The target was an XRE family transcriptional regulator.

Target sequence: MEGLSHRLKQRREEMKFTQAKLGELAGMSQQSIQLIEAGETQRPRKLIELATALKCDAAWLIYGSTGPRAA

Starting nanobody binder, numbered sequentially along the chain: QVQLVESGGGMVQPGGSLRLSCAASGFGFGESMDSWVRRAPGKGPEWVSTIIDEDNYISYADSVKGRFTISRDNAKNTLYLQMNSLKPEDTALYYCARDILSDGPGGVEHWGQGTQVTVSS

Computed backbone of the complex, before any changes:
């Protein structure tokens, strides 16, 4: 199941955030965001902070299926 | 080193209840994300529920929301799924999974062998 890299990038672009802006909101560097979107980091420590910044559900970022998306 | 063993499955009539357990042994450092995932006959995996206890985070698939409750007993290192109002479409092999959240390459993902739940008249 691929998907965190794709779903993170997709949701970030929907919110009109740069990688640097998402990083600022989640307490992460731009490079850390880049590594996730490149598929290098598959289970980031800041998963909850990312989901909060993107106004979506952490489980949706990981599993992508019928889990809740942003309310 | 992490080992997960699911139990509590069985056959139950529609409307019935079951409580699944996932006993974990061996413990990695770091925040863990614990999930239940199921596979119905002839289908791929379907996410059911996730708990990240250190962040007070719990989420459910829409198909089980209001009927299933995930919980975790840290003293026993055991994850639970209380399943109420069971339906035939809940029939599946239920797996627990533990992910250790890490900024390193790849994630560390551990799965149990699964416990069968069959909802049938």
């Amino acid at each position: 199941m691929e998907g965190l890299s794709h779903r993170l990038k997709q949701r970030r672009e929907e919110m009109k955030f740069t990688q640097a802006k998402l990083g600022e909101l989640a307490g992460m560097s731009q490079q850390s965001i880049q590594l996730i979107e490149a598929g290098e980091t598959q289970r980031p420590r800041k998963l909850i902070e990312l989901a909060t910044a993107l106004k979506c559900d952490a489980a949706w970022l990981i599993y992508g299926s019928t889990g809740p998306r942003a309310a | 080193q992490v080992q997960l063993v699911e139990s509590g499955g069985g056959m139950v009539q529609p409307g019935g209840s079951l409580r699944l357990s996932c006993a974990a042994s061996g413990f990695g450092f770091g925040e863990s994300m614990d999930s239940w995932v199921r596979r119905a006959p002839g289908k791929g995996p379907e996410w059911v529920s996730t708990i990240i206890d250190e962040d007070n985070y719990i989420s459910y698939a829409d198909s089980v929301k209001g009927r299933f409750t995930i919980s975790r007993d840290n003293a026993k290192n055991t994850l639970y799924l209380q399943m109420n109002s069971l339906k035939p479409e809940d029939t599946a092999l239920y797996y627990c999974a533990r992910d250790i959240l890490s900024d390193g390459p790849g994630g560390v993902e551990h799965w149990g062998q699964g416990t069968q739940v069959t909802v049938s008249s």

All structures and binding outcomes described here were computed by a prediction model, not measured.

## Mutant 1: positions 101 and 103

With p.Leu101Asp + p.Asp103Asn in the binder's CDR3, the modelled interface deteriorated sharply from the starting design, which remained the baseline. Leu101 had rested against target Arg43, its backbone hydrogen-bonded to target Arg45. Asp103 had lain along that same Arg45 and hydrogen-bonded to its backbone. The mutant could not be placed reliably on the target, and neither mutation could be blamed separately.

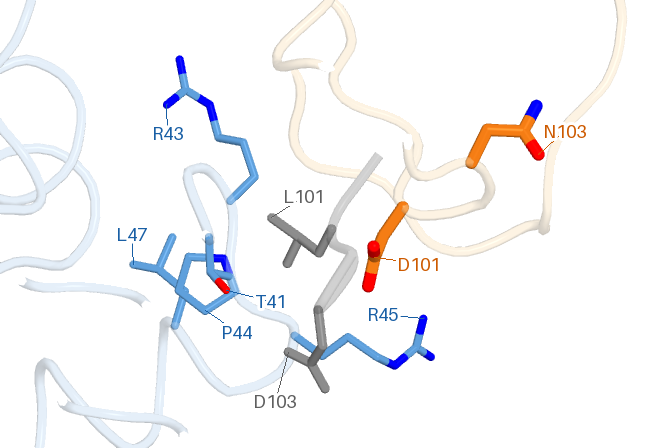
The p.Leu101Asp + p.Asp103Asn mutant laid onto the earlier pose, with old side chains in gray, new ones in orange, and target residues including Arg43, Pro44 and Arg45 in blue. In every panel, a dashed line is a polar contact in that particular model; only those that persist from model to model count as bonds in the text.

## Mutant 2: position 33

The CDR1 mutation p.Met33Leu left the modelled interface about as good as before and was not kept. Methionine had nestled against target Leu47, Ile62 and Tyr63, a hydrophobic patch that the shorter, branched leucine only grazed. Binder Tyr57 gained contact with target Ala59, which may have offset the looser fit.

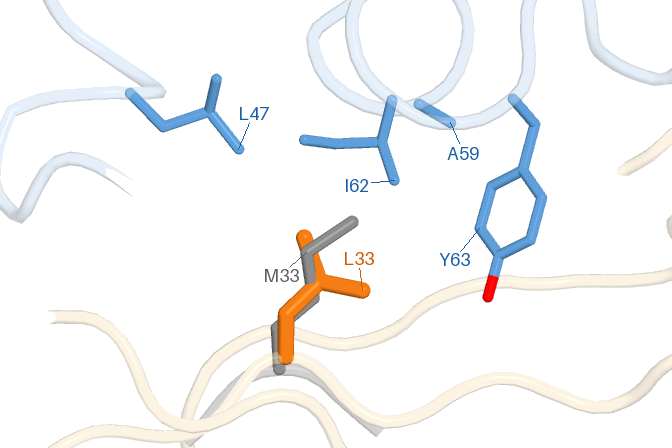
The p.Met33Leu mutation beside target Leu47, Ala59, Ile62 and Tyr63.

## Mutant 3: positions 57 and 106

Together, p.Tyr57Asn + p.Gly106Thr were expected to hurt binding and were dropped. In CDR2, Tyr57 had covered target Ile48, Asp57 and Ala58, hydrogen-bonding to that aspartate and to the target backbone at Ala58 and Ala59. Asparagine merely brushed Ile48. In CDR3, Thr106 lost the backbone hydrogen bond that glycine had made with target Glu40, and binder Met33 also slipped off target Leu47. Either mutation could have caused the decline.

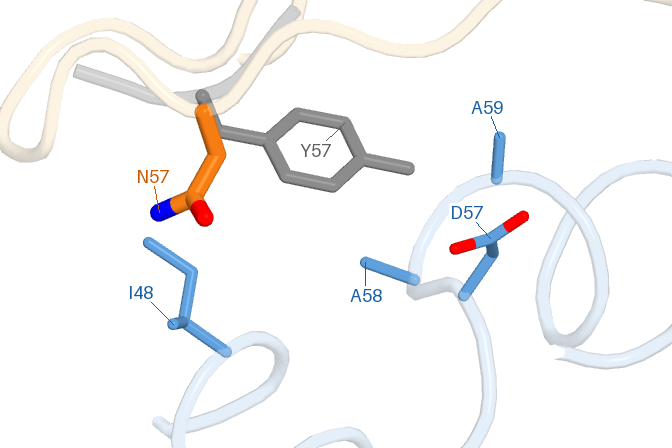
The p.Tyr57Asn mutation with target Ile48, Asp57, Ala58 and Ala59.

## Mutant 4: position 103

The modelled interface deteriorated with p.Asp103Phe, so the baseline stood. Phenylalanine still leaned on target Arg45, but its ring could not reproduce aspartate's hydrogen bond to that residue's backbone. A new main-chain hydrogen bond between binder Ser102 and target Arg45 apparently did not compensate.

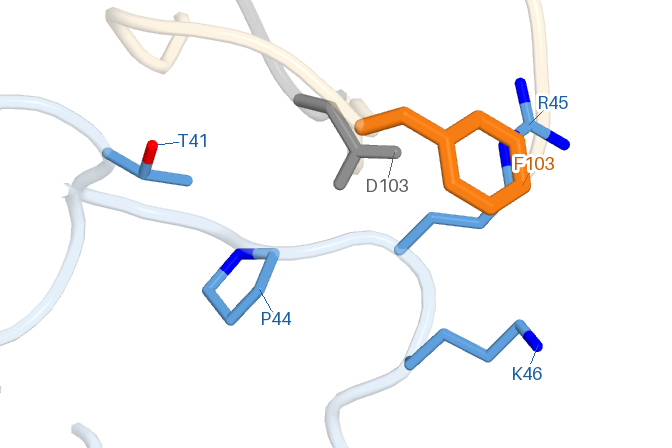
The p.Asp103Phe mutation near target Thr41, Pro44, Arg45 and Lys46.

## Mutant 5: positions 57 and 107

The pair p.Tyr57Arg + p.Gly107Tyr was expected to hurt and was set aside. Arginine retained contact with target Ile48 but none of tyrosine's hydrogen bonds to target Asp57, Ala58 and Ala59. In CDR3, Tyr107 settled against target Gln42 and Arg43, which glycine had hardly reached, and binder Glu31 gained a salt bridge to target Arg45. The losses at binder position 57 plausibly outweighed these gains, though the mutations were not tested apart.

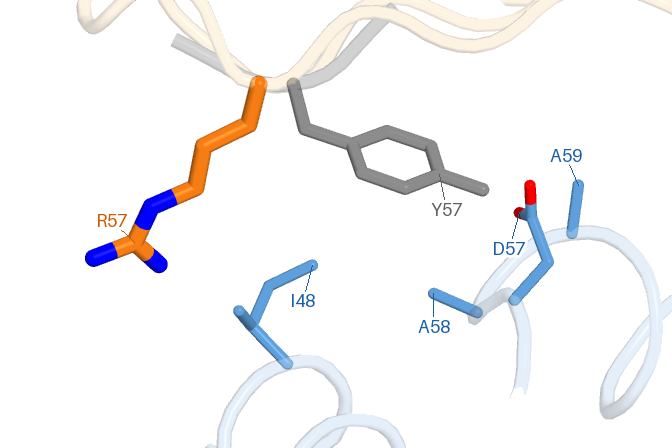
The p.Tyr57Arg mutation with target Ile48, Asp57, Ala58 and Ala59.

## Mutant 6: positions 99 and 101

Introducing p.Asp99Glu + p.Leu101Gln into CDR3 made the modelled interface deteriorate, and neither was retained. Glu99 preserved the salt bridge to target Arg43 and added a hydrogen bond to target Tyr63. Gln101 shifted from target Arg43 to Pro44 and Arg45, hydrogen-bonding to the proline's backbone. Binder Glu31 gained a salt bridge with target Arg45, while binder Glu109 lost its own with target Arg43. Disturbing the residues around Arg43 may have cost more than the new polar contacts returned.

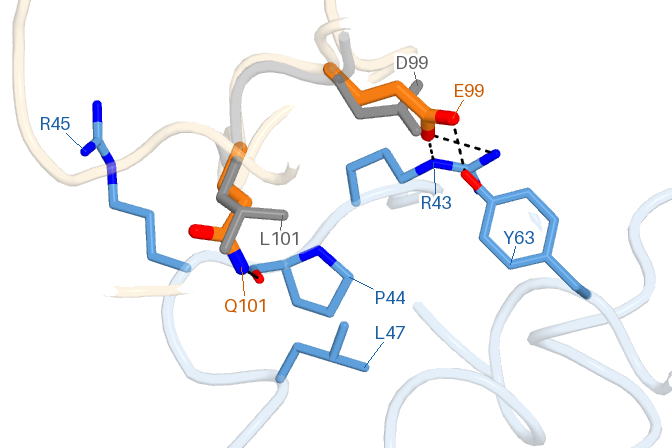
The p.Asp99Glu + p.Leu101Gln mutations among target Arg43, Pro44, Arg45, Leu47 and Tyr63.

## Mutant 7: position 30

In CDR1, p.Gly30Trp was expected neither to help nor to hurt appreciably, and the baseline was unchanged. Neither glycine nor tryptophan held a lasting contact with the target, so the large ring seemed to add nothing to the interface.

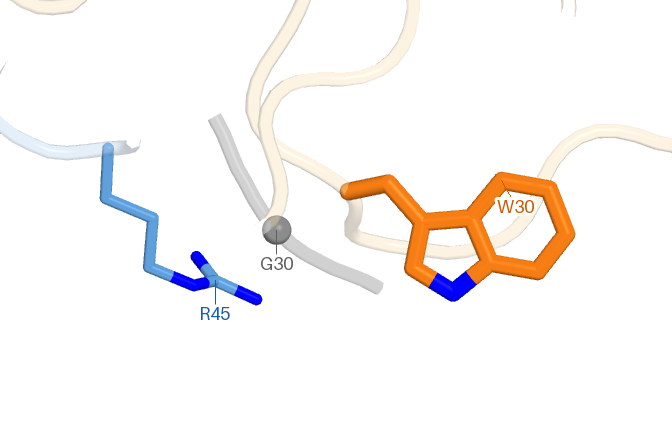
The p.Gly30Trp mutation, shown with target Arg45.

## Mutant 8: position 108

The modelled interface improved with p.Val108Glu, and this mutant became the baseline. This CDR3 position made no persistent target contact as either valine or glutamate. Elsewhere, binder Met33 gained contact with target Ala59. An indirect effect of replacing a hydrophobic side chain with a charged one was possible, but the contacts did not clearly explain the gain.

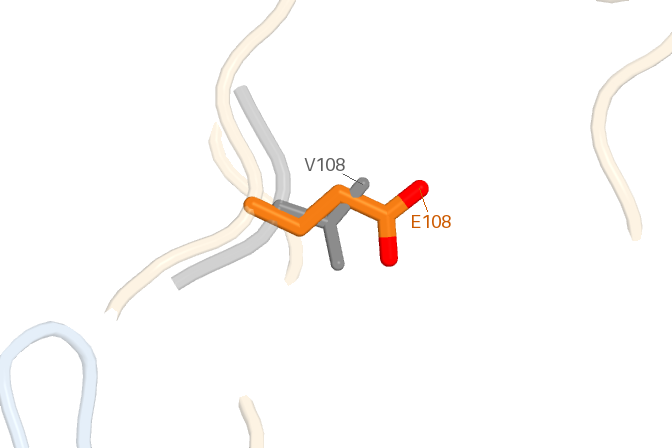
The p.Val108Glu mutation, with no target residue close enough to be drawn.

## Mutant 9: position 103

On the new baseline, p.Asp103Gln was expected to hurt severely and was discarded. Aspartate had hydrogen-bonded to the backbone of target Arg45 and lain against that residue, whereas the mutant gave no dependable bound arrangement. Glutamine can form hydrogen bonds but is longer and neutral, which suggested that polarity alone was insufficient here.

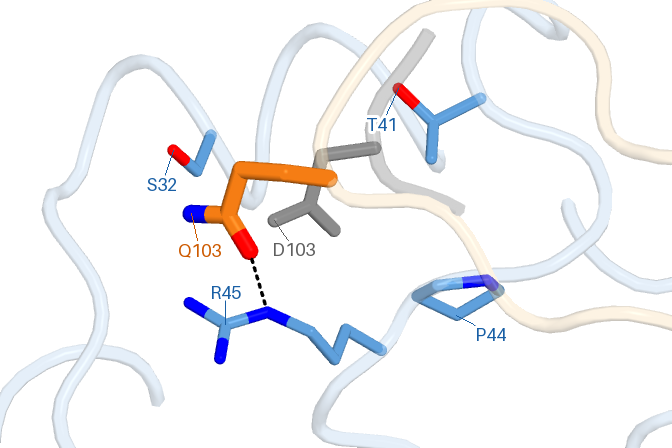
The p.Asp103Gln mutation with the target's Ser32, Thr41, Pro44 and Arg45.

## Mutant 10: positions 32 and 99

The combination p.Ser32Tyr + p.Asp99Ile was expected to help, and both mutations joined Glu108 in the baseline. Binder position 32, in CDR1, had no stable target contact before or after. In the preceding baseline, Asp99 had formed a salt bridge with target Arg43 and a hydrogen bond with target Tyr63. Isoleucine gave these up but stayed against Arg43, and binder Leu101 gained contact with target Pro44. Nonpolar packing along the arginine may have suited the site, with binder Glu109 still available to pair with its charge. Neither mutation could be credited alone.

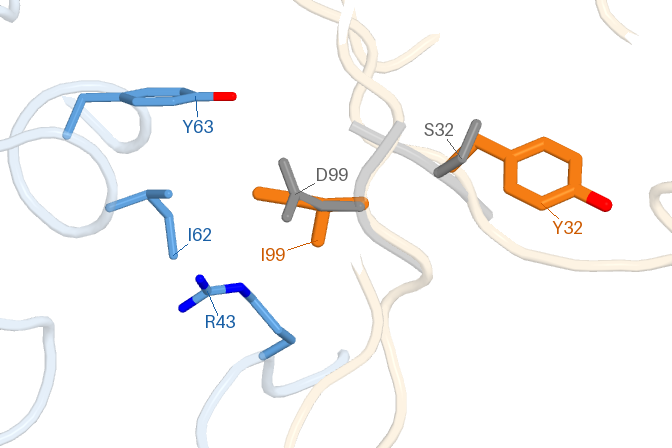
The p.Ser32Tyr + p.Asp99Ile mutations with target Arg43, Ile62 and Tyr63.

## Mutant 11: positions 102 and 104

After p.Ser102Thr + p.Gly104Glu in CDR3, the modelled interface held roughly steady, and the pair was not adopted. Threonine kept serine's main-chain hydrogen bond with target Arg43, an interaction that does not directly use the side chain. Glu104, like glycine, only skimmed target Glu40 and Thr41.

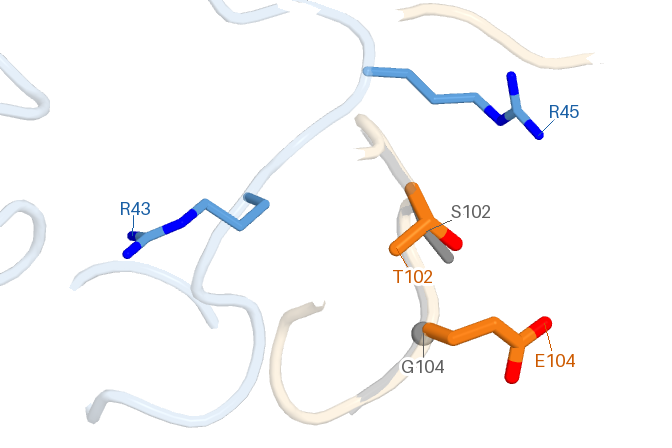
The p.Ser102Thr + p.Gly104Glu mutations near target Arg43 and Arg45.

## Mutant 12: positions 57 and 105

With p.Tyr57Ala + p.Pro105Arg, the modelled interface deteriorated greatly, leaving the baseline in place. Tyr57 had contacted target Ile48 and Ala58 and hydrogen-bonded to target Asp57 and the Ala59 backbone, while Pro105 had only grazed target Glu40. No trustworthy complex emerged for the mutant. Removing the ring and hydroxyl was a likely cause, although replacing proline could also have altered the shape of CDR3.

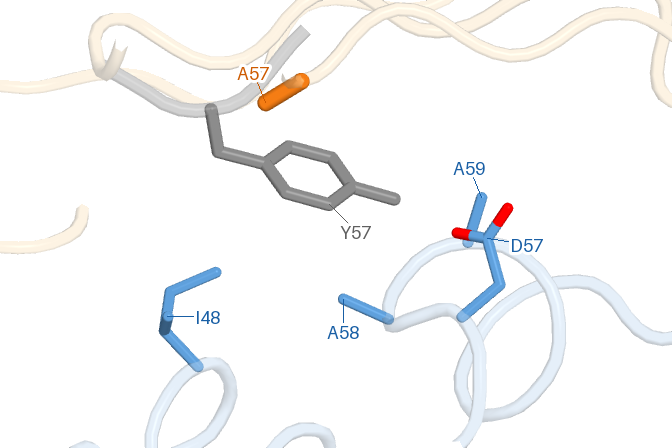
The p.Tyr57Ala mutation with target Ile48, Asp57, Ala58 and Ala59.

## Mutant 13: position 103

By itself, p.Asp103Leu was expected to hurt badly and was rejected. Leucine remained against target Arg45 but could not hydrogen-bond to its backbone. Binder Leu101 also lost its hold on target Arg43 and Pro44, and binder Tyr57 its hydrogen bond to target Asp57. Since leucine roughly resembles aspartate in shape, the carboxylate appeared to matter, perhaps by positioning the loop.

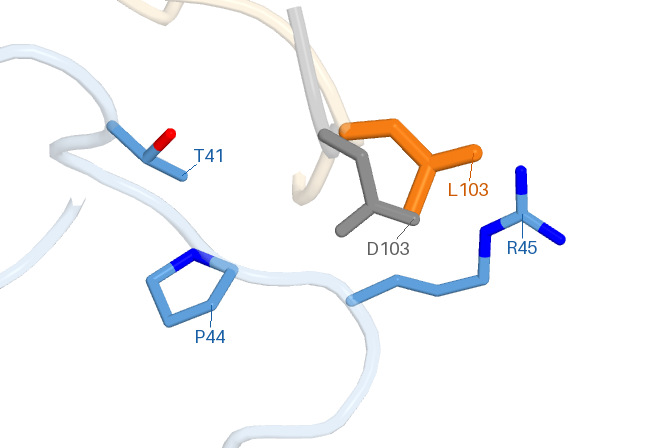
The p.Asp103Leu mutation beside target Thr41, Pro44 and Arg45.

## Mutant 14: position 101

The isomer swap p.Leu101Ile caused a steep deterioration of the modelled interface and was not carried forward. Leucine had fitted against target Arg43 and Pro44, whereas isoleucine met target Arg45. Binder Gly106 lost its backbone bond to target Glu40, and binder Met33 and Asp55 parted from target Leu47 and Ile48, respectively. Branching nearer the backbone may have changed how the binder sat, despite similar hydrophobicity.

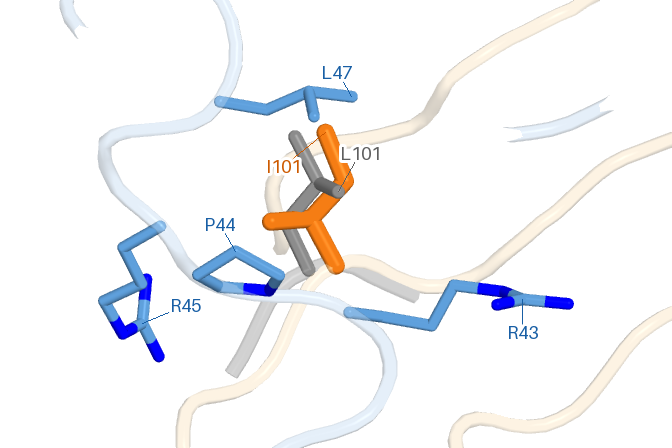
The p.Leu101Ile mutation with target Arg43, Pro44, Arg45 and Leu47.

## Mutant 15: position 50

The CDR2 mutation p.Thr50Phe was expected to hurt, so threonine stayed. It had made only glancing contact with target Ala59 and Tyr63, while phenylalanine pressed against target Ile48, Ala58 and Ala59. The backbone of binder Asp103 also gained a hydrogen bond to target Thr41. However, binder Met33 came away from target Leu47 and Tyr63, and binder Asp55 from target Ile48. The ring seemed to win its contacts by displacing existing ones.

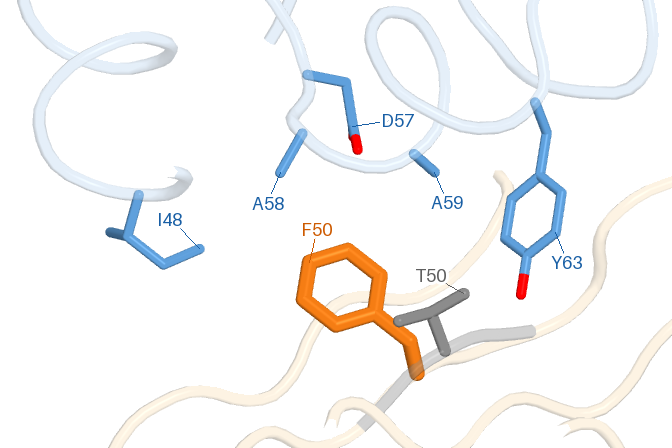
The p.Thr50Phe mutation among target Ile48, Asp57, Ala58, Ala59 and Tyr63.

## Mutant 16: positions 103 and 107

Under p.Asp103Ser + p.Gly107Arg, the modelled interface deteriorated severely, and the baseline was kept. Serine lacked aspartate's bond to the target Arg45 backbone and only brushed target Thr41, Arg43 and Arg45. Arg107, like glycine, scarcely reached target Gln42 and Arg43. Binder Leu101 left target Pro44, and binder Gly106 lost its backbone bonds to target Glu40 and Gln42. Removing an acid and adding a positive charge near the target's arginines could each have unsettled CDR3.

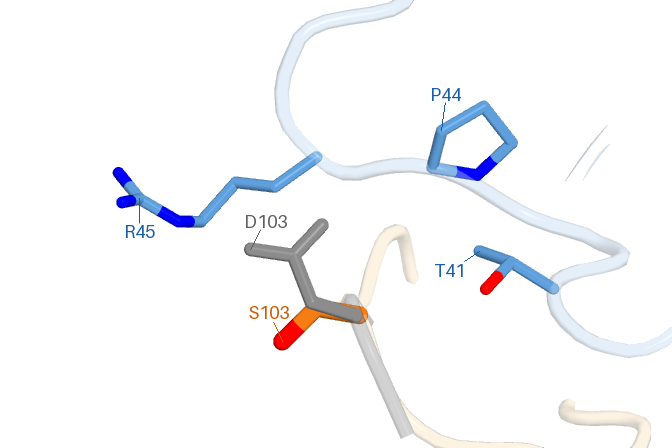
The p.Asp103Ser mutation near target Thr41, Pro44 and Arg45.

## Mutant 17: position 101

The mutation p.Leu101Glu was expected to hurt greatly and was not kept. Glutamate lay against target Pro44 and Arg45 instead of Arg43 and Pro44, without forming a salt bridge to either arginine. Binder Gly106 also lost its backbone bond with target Gln42. A complementary charge appeared to be no substitute for leucine's fit.

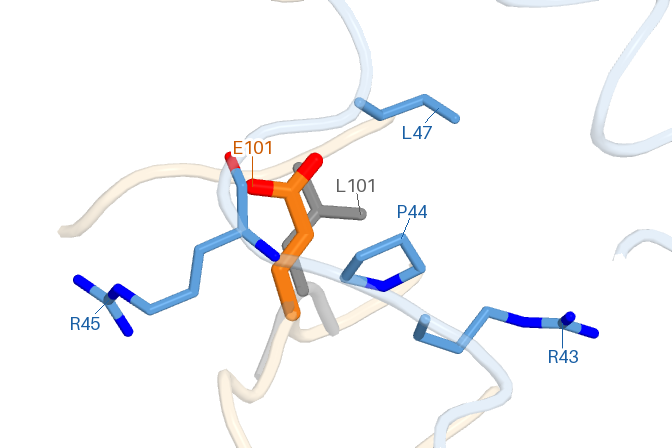
The p.Leu101Glu mutation with target Arg43, Pro44, Arg45 and Leu47.

## Mutant 18: position 35

With p.Ser35Ile in CDR1, the modelled interface deteriorated sharply, and serine was retained. It had both touched and hydrogen-bonded to target Tyr63, while isoleucine offered only nonpolar contact. Binder Met33 and framework Trp47 lost contact with that tyrosine, and binder Tyr57 lost its bond to the target Ala59 backbone. The missing hydroxyl and added bulk probably disrupted the fit around Tyr63.

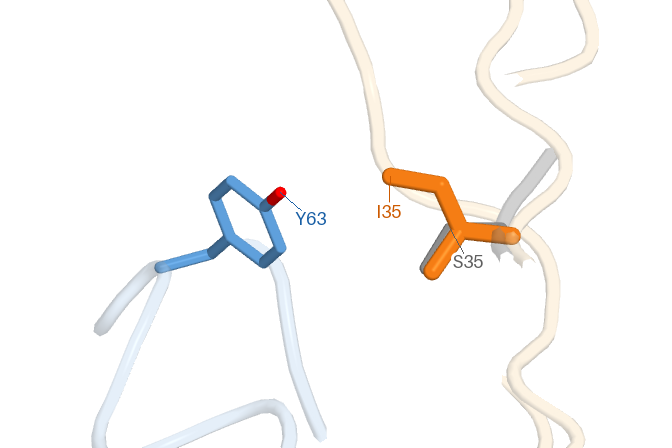
The p.Ser35Ile mutation beside target Tyr63.

## Final design and predicted preferences

The best design was mutant 10, which carried p.Ser32Tyr + p.Asp99Ile + p.Val108Glu. Its modelled interface improved greatly over the start, although it was predicted with only moderate confidence.

Final sequence: QVQLVESGGGMVQPGGSLRLSCAASGFGFGEYMDSWVRRAPGKGPEWVSTIIDEDNYISYADSVKGRFTISRDNAKNTLYLQMNSLKPEDTALYYCARIILSDGPGGEEHWGQGTQVTVSS

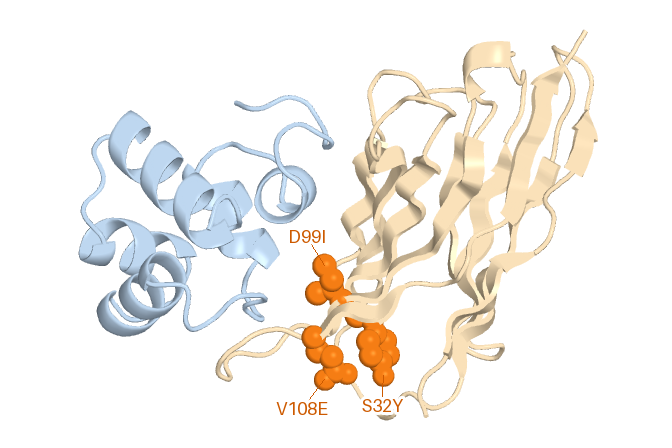
The whole final complex, with the target in pale blue, the binder in pale orange, and the side chains of p.Ser32Tyr + p.Asp99Ile + p.Val108Glu as orange spheres.

The predictions favored a CDR3 that followed the target loop from Glu40 to Arg45. Binder position 103 called for aspartate, hydrogen-bonded to the target Arg45 backbone, and position 101 for leucine, fitted against target Arg43 and Pro44. Every mutant that replaced either fared worse. Binder Ser102 and Gly106 supplied backbone hydrogen bonds, while binder Glu109 and Glu31 paired with target Arg43 and Arg45, respectively. Binder position 99 did not need an acid, as isoleucine was favored when introduced with Tyr32. Glutamate was preferred to valine at binder position 108, without steady target contact.

On the target's neighbouring, largely helical surface, the predictions favored nonpolar packing supported by hydroxyl groups. Binder Tyr57 offered both, against target Ile48 and the stretch from Asp57 to Ala59, though it was only ever replaced alongside another mutation. Binder Ile52 and Asp55 also met target Ile48, and binder Ser59 hydrogen-bonded to target Asp57. Around target Tyr63, the preferred arrangement was a small hydrogen-bonding serine at binder position 35, with hydrophobic Met33 and Trp47 alongside.

The predictions disfavored extra bulk at binder positions 35 and 50, loss of the binder's Tyr57, and even similar-looking replacements at 101 and 103. New contacts were generally not expected to help when they came at the expense of these anchors.